The target is a bacterial serine O-acetyltransferase.

Target sequence: MYRIGKAFSFIPIVGIPIRYLFEYLIRILFSSDISLKSTIQGGLRFEHGHDIVIGADVFIGNNCKIFNGVTIGNKDPLLSSLGNQPKIGNNAILSTGSKILGNINIGNNVIVGANSVVLIDIPDNKKAVGIPCRILD

Starting binder: NNDDDLSEEEKEDIKHAIRFFINMLKAYEKVEVSKKLYKIIVSIIKIYIKMFKNNPEIVKLLKELLDLVKRVLVQ

Predicted complex (target, then binder):
């Protein structure tokens, strides 16, 4: 009888960091690329939760809702994630296809409209729409 | 070679990864998967529970993950 735990020590799958395993599972299960180096507070909900990209060092507050096709990451893929990632407050709604990019702050209770490109800070309780986005009153 | 040789940093990385995956499953609520994929995922989690038998915190998280997988991944 094989000792599976010991055999796995010699198999590359067992030697792979558990982080890579779970990122791979997220990729298969949800068709999404979500970095385990991001910080996501409680209460997050995915609506039609596929094709989502969340980069390393992104911060997402409590009770946010994220639709399909949303990208949250840095503006220049050649830059390191440190200091270049969005920080998202509580109760934000990030609608289908929106892109939140760069070292920006998204306030609490913000709504980002579908397919919008957010490259600027959005104050609390505002709605942002468009390419590039405008803040609605 | 065994889980008693893990550094404290490595143990925290493992716990973080498990917690993160738990939170992602909670965020999705329900995911349809094939019977085959479901069995593979459950088997992997059970193998890790056995591998980490000497680390009660990691085992506790893996058991929580297993329970959540049974609720969220629908065959």
């Amino acid at each position: 009888m094989y000792r599976i735990g010991k055999a796995f020590s010699f198999i590359p799958i067992v030697g792979i960091p558990i982080r890579y395993l779970f990122e791979y599972l997220i990729r298969i299960l949800f068709s999404s690329d979500i970095s385990l180096k991001s910080t996501i507070q409680g209460g997050l909900r995915f609506e039609h939760g596929h094709d989502i990209v969340i980069g390393a060092d992104v911060f997402i507050g409590n009770n946010c809702k994220i639709f399909n096709g949303v990208t949250i990451g840095n503006k220049d893929p050649l830059l390191s994630s440190l200091g270049n990632q969005p920080k998202i407050g509580n109760n934000a709604i990030l609608s289908t296809g929106s892109k939140i990019l760069g070292n920006i702050n998204i306030g609490n209770n913000v709504i980002v409209g579908a397919n919008s490109v957010v490259l600027i800070d959005i104050p609390d309780n505002k709605k942002a729409v468009g390419i590039p986005c405008r803040i609605l009153d | 070679n065994n889980d008693d040789d893990l550094s404290e940093e490595e143990k925290e990385d493992i716990k973080h990864a498990i917690r993160f995956f738990i939170n992602m499953l909670k965020a999705y609520e329900k995911v349809e998967v094939s019977k085959k994929l479901y069995k593979i995922i459950v088997s992997i989690i059970k193998i890790y529970i056995k591998m980490f038998k000497n680390n009660p915190e990691i085992v506790k998280l893996l058991k929580e993950l297993l329970d959540l997988v049974k609720r969220v991944l629908v065959q």

Every structure and verdict on binding here is a computed prediction, with no experiment behind it.

## Candidate 1

We begin with M24Q+I41P+L65I, which is predicted to destabilize the complex severely. In the starting binder, M24 on helix 1 touches target I34 and F46, I41 on helix 2 touches target L25 and L29, and L65 on helix 3 touches target F22. The mutant has no reliable docked structure to inspect. A polar glutamine among hydrophobic residues and a proline within a helix are both suspects, but we cannot separate the mutations. The starting design remains the incumbent, our best so far.

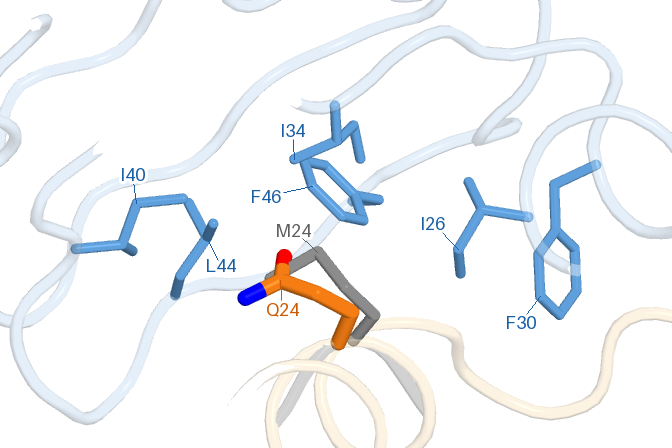
M24Q near target I34 and F46, with the old side chain gray, the new one orange and target residues blue. Dashes in these pictures mark polar contacts in a single prediction; only those that persist from model to model count as bonds in the text.

## Candidate 2

With V31D, predicted binding is reduced. The binder's V31, in the loop after helix 1, rests against target F30, while aspartate finds no lasting partner. Binder E29 also loses its packing with target R45 and comes close to the like-charged target E47. Extra negative charge beside a hydrophobic surface probably costs more than a new hydrogen bond from binder Y28 to target S32 returns. Valine stays.

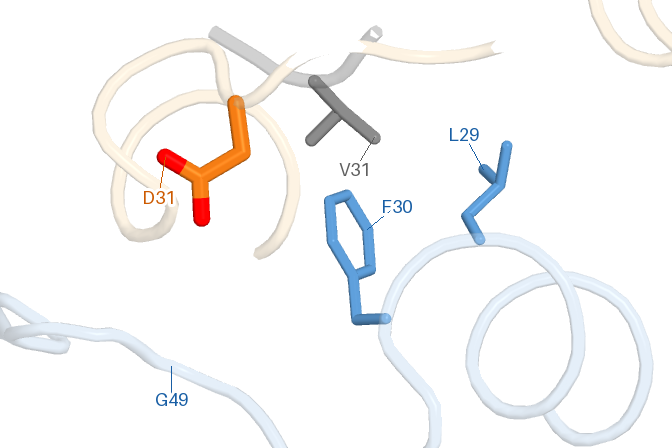
V31D beside target L29, F30 and G49.

## Candidate 3

F20L leaves predicted binding unchanged. From helix 1, the phenylalanine reaches target I26, I34, S35, L36 and I40; the smaller leucine keeps only I34. However, the binder repositions, and its H16 settles against target L36 and I40, which may make up the loss. With no gain, the incumbent stands.

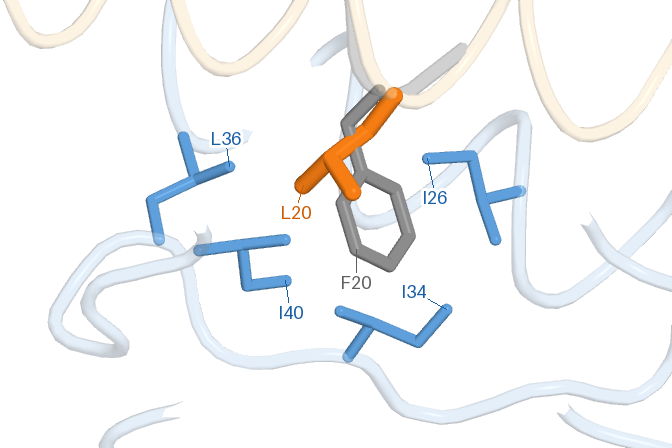
F20L with target I26, I34, L36 and I40, the old binder superimposed on the new pose.

## Candidate 4

Next comes A17P, and the modelled interface improves. Alanine at this helix 1 position touches only target F22, whereas proline also reaches target R19 and L36. Proline usually strains a helix, but here its compact, nonpolar ring seems to fill space that alanine leaves empty. This candidate becomes the incumbent.

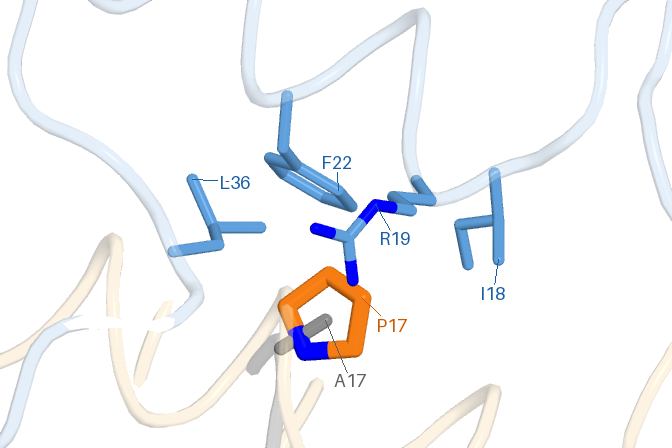
A17P among target I18, R19, F22 and L36.

## Candidate 5

F20I makes no appreciable difference to predicted binding. Isoleucine holds on to target I26 and I34 but gives up S35, L36 and I40. As the binder resettles, its H16 picks up target I40 and its N23 hydrogen-bonds to the backbone of target L44, while its A27 loses a backbone hydrogen bond with target F46. The gains and losses apparently cancel, and we keep F20.

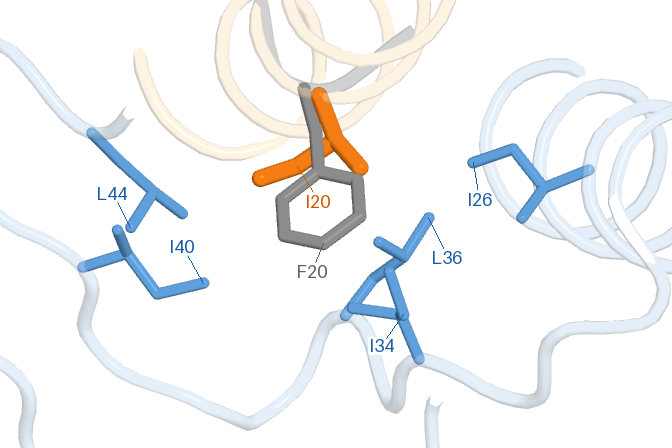
F20I near target I26, I34, L36 and I40, with the old binder overlaid on the new pose.

## Candidate 6

A27S is predicted to stabilize the complex substantially. At the end of binder helix 1, alanine touches target L44 and F46 and makes that backbone hydrogen bond with F46. Serine stays against F46 but bonds instead to the backbone of target G49. The binder moves, bringing its F20 onto target F46 and its H16 onto target I40, while surrendering its E29 salt bridge to target R45 and its V31 contact with target F30.

A small side chain that can hydrogen-bond suits an exposed loop backbone, though the benefit may owe as much to the new seating as to that bond. We carry S27 forward.

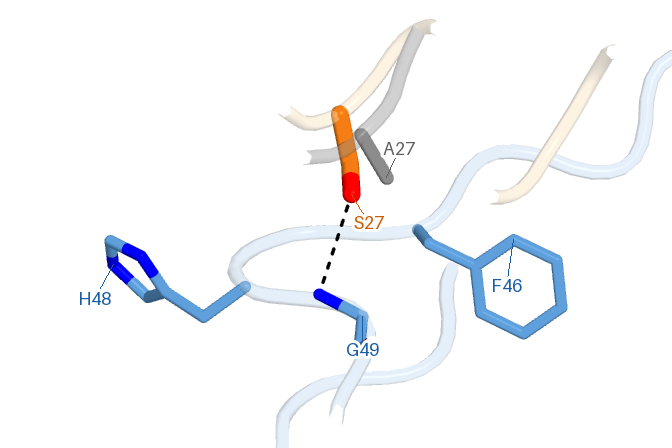
A27S beside target F46, H48 and G49, with the old binder laid over the new pose.

## Candidate 7

The combination D3L+Y28F+I47G is a better predicted binder. In the loop after helix 1, F28 loses the tyrosine's hydrogen bond to the backbone of target G49, but keeps touching target F30 and G49 and adds H50. Near the binder's N-terminus, L3 grazes target V14, where aspartate had no stable contact. Position 47 on helix 2 engages the target as neither isoleucine nor glycine. The ring's extra contact is a plausible explanation, but no mutation is isolated. All three enter the incumbent.

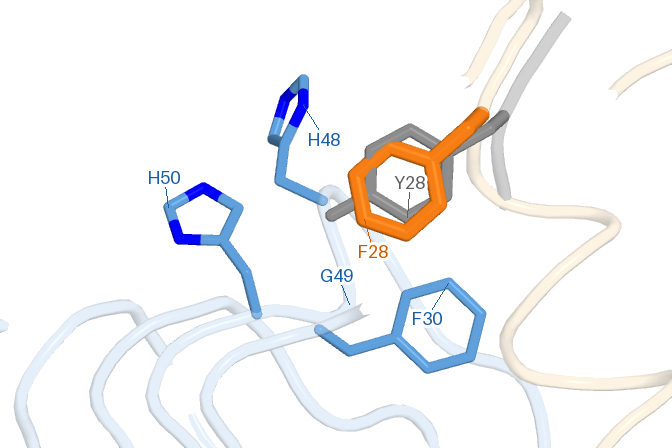
Y28F with target F30, H48, G49 and H50.

## Candidate 8

Predicted binding holds steady with Y48L. On binder helix 2, tyrosine lies against target I18 and L21, while leucine meets target F22 instead. Nearby, binder I41 trades target L25 for L29. This looks like one set of hydrophobic contacts exchanged for a comparable one, and Y48 is retained.

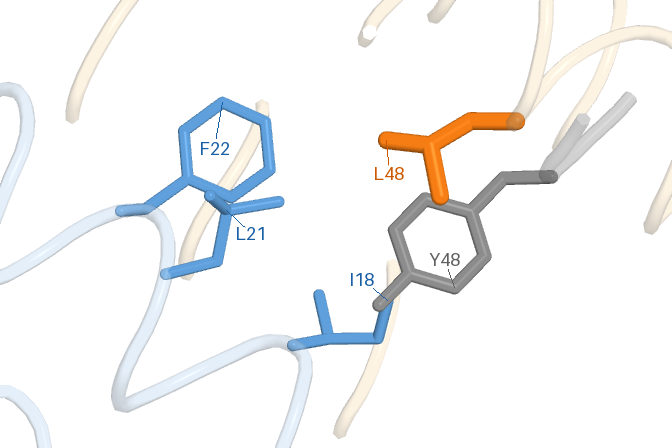
Y48L near target I18, L21 and F22.

## Candidate 9

Under I14F+F21Y+F28A, the modelled interface deteriorates sharply. On helix 1, I14 touches target V14 and I18, but the bulkier phenylalanine meets target A7 instead. Binder F21 spans target F22, L25, I26, L29 and F30; tyrosine keeps only F22 and I26. Alanine at binder position 28 touches target L29 and F30 but loses G49 and H50.

The whole binder is displaced, and its H16 leaves target L36 and I40. Added bulk, a hydroxyl in a greasy site and a missing ring could each contribute. We keep none of them.

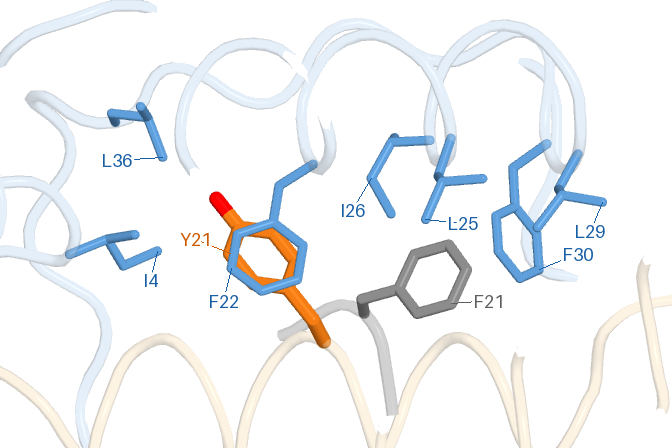
F21Y with target F22, L25, I26, L29 and F30.

## Candidate 10

F20I returns on the current incumbent, and is expected to hurt. The binder's F20 now spans target I26, I34, L36, I40, L44 and F46, of which isoleucine reaches only I26 and I34. Binder P17 also loses target I18. The same mutation was neutral earlier, so perhaps the ring matters more in this seating, with little rearrangement to compensate. The incumbent is unchanged.

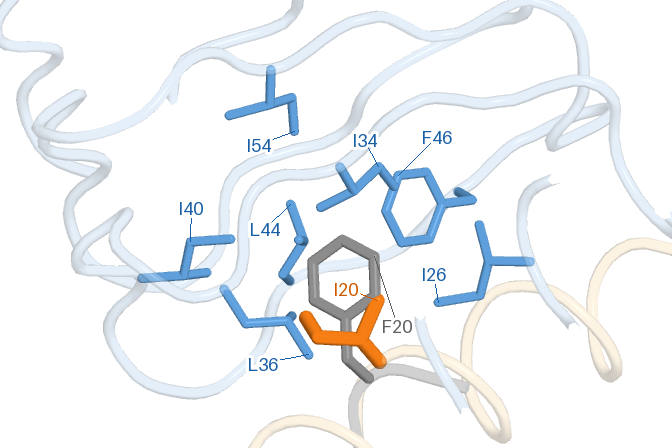
F20I amid target I26, I34, L36, I40, L44 and F46.

## Candidate 11

N2H has no discernible effect on predicted binding. Neither asparagine nor histidine makes a persistent target contact from the binder's N-terminal loop, so there is presumably little to gain or lose. N2 stays.

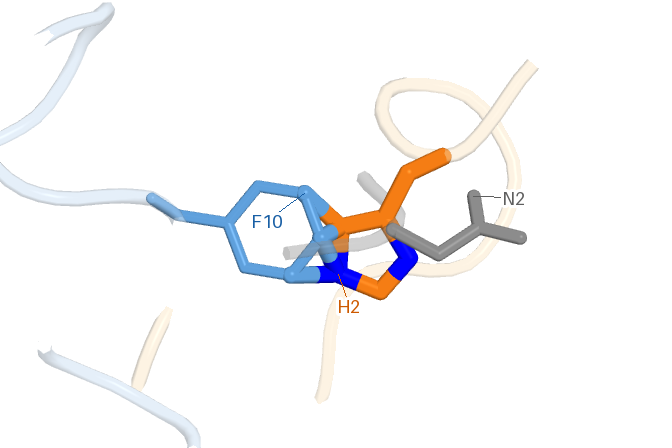
N2H and target F10.

## Candidate 12

With D5N+F20I+Y48L, predicted binding is essentially unchanged. Binder position 5, in the N-terminal loop, stays clear of the target either way. Leucine at binder position 48 again swaps target I18 and L21 for F22. This time, binder I20 touches target L36, I40 and F46, losing I26, I34 and L44.

Since F20I alone is unfavorable on this incumbent, its companions appear to offset it, although the contacts do not show how. We pass over the combination.

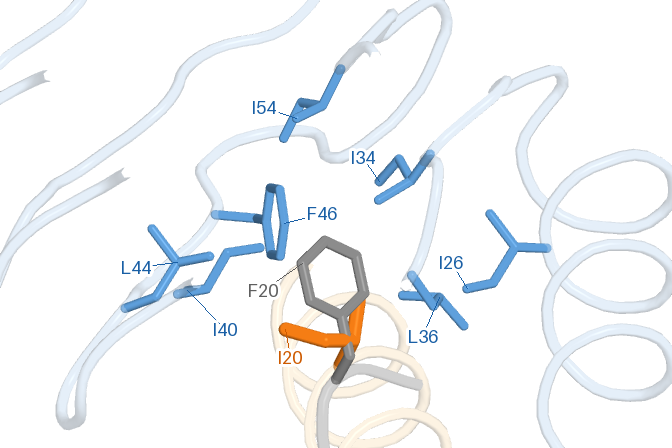
F20I in the combined mutant, near target L36, I40 and F46.

## Candidate 13

L65E gives a much poorer predicted binder. The leucine on helix 3 touches target F22, and glutamate lets go of the target altogether. The binder shifts, its F20 losing target L44 and F46 and its H16 losing target I40. A charge is probably ill suited to this hydrophobic spot, and may also disturb how the binder's helices fit together. Leucine remains.

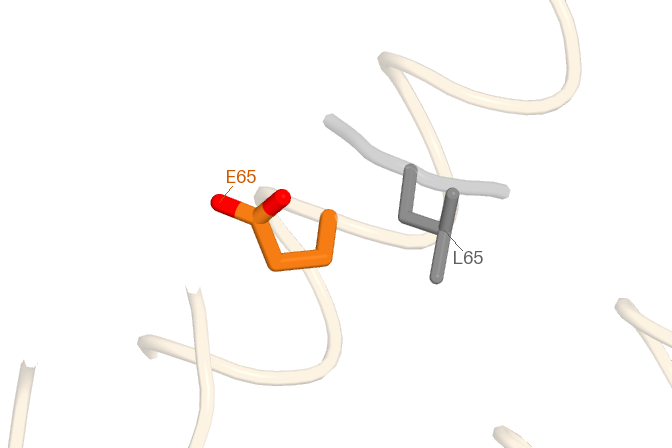
L65E, with the old binder superimposed on the new pose and no target residue close enough to draw.

## Candidate 14

F52K is expected to hurt badly. From binder helix 2, phenylalanine covers target I18, whereas lysine has no consistent partner. Binder P17 loses target I18 as well, and a new hydrogen bond from binder Y48 to the backbone of target I16 does not compensate. The likely lesson is that this part of the target needs nonpolar cover. We keep F52.

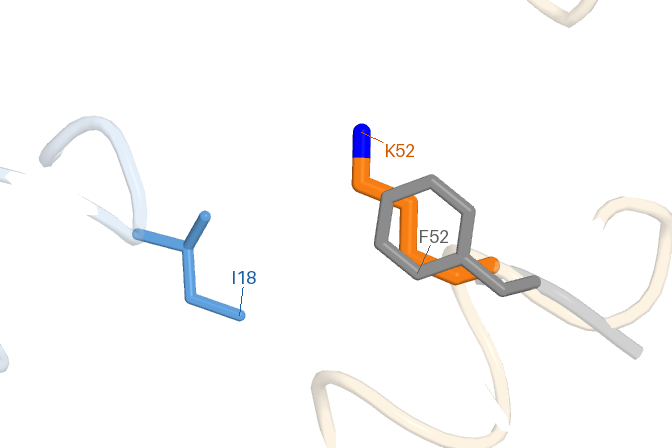
F52K beside target I18.

## Candidate 15

N23A leaves the modelled interface about as good as before. The asparagine on helix 1 hydrogen-bonds to the backbone of target L44 and touches target F46; alanine preserves only the F46 contact. That bond seems dispensable, perhaps because alanine's preference for helices offsets its loss. The incumbent keeps N23.

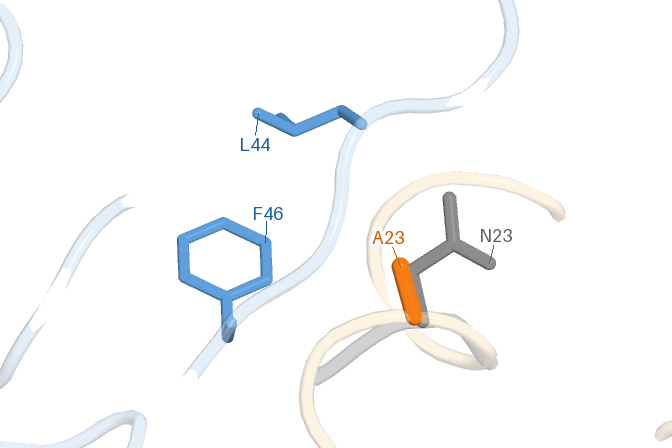
N23A next to target L44 and F46.

## Candidate 16

L3W is predicted neither to help nor to hurt. Leucine in the binder's N-terminal loop only brushes target V14, and tryptophan establishes no regular contact. A larger hydrophobic group apparently offers nothing at this loosely engaged end, so L3 stays.

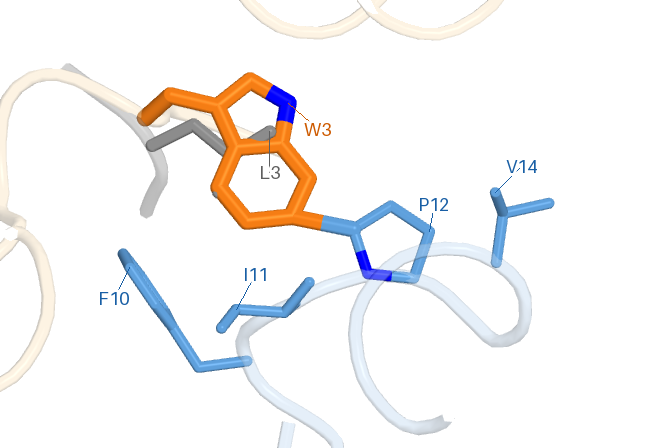
L3W with target F10, I11, P12 and V14.

## What the predictions favor

The best design overall is candidate 7, carrying D3L+A17P+A27S+Y28F+I47G. Its interface is confidently modelled, and its predicted binding is far better than that of the starting design.

Final binder: NNLDDLSEEEKEDIKHPIRFFINMLKSFEKVEVSKKLYKIIVSIIKGYIKMFKNNPEIVKLLKELLDLVKRVLVQ

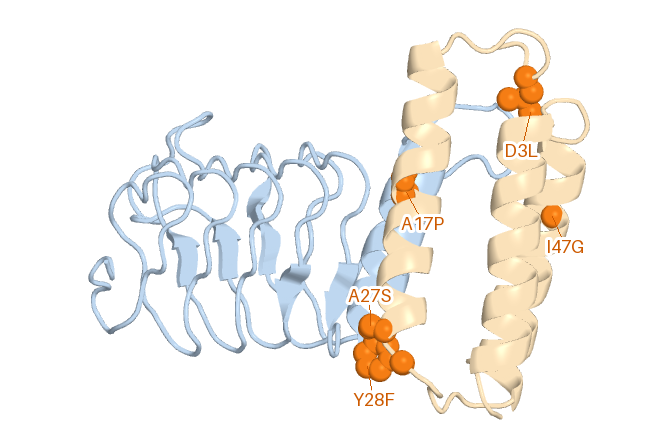
The final complex, with the target pale blue, the binder pale orange and side chains that differ from the start as orange spheres.

The predictions favor broad hydrophobic coverage, led by binder helix 1. Its F21 and M24 lie against the target's helical surface around I26 and F30, and compact P17 fits by target F22 and L36. Binder F20 reaches from target I26 across to L44 and F46; aliphatic replacements are sometimes tolerated there, but bring no predicted gain.

At the target's loop around G49, the favored arrangement is a small hydrogen-bonding serine at binder position 27, followed by an aromatic ring at 28, though the ring is never tested alone. Elsewhere, the models want nonpolar side chains at binder 52 and 65, covering target I18 and F22, and accept either tyrosine or leucine at binder 48. The tested changes at binder positions 2, 3 and 23 matter little on their own.

Above all, the predictions argue against putting charge where the binder meets hydrophobic target residues, as V31D, F52K and L65E do. They also caution against disturbing several central contacts at once.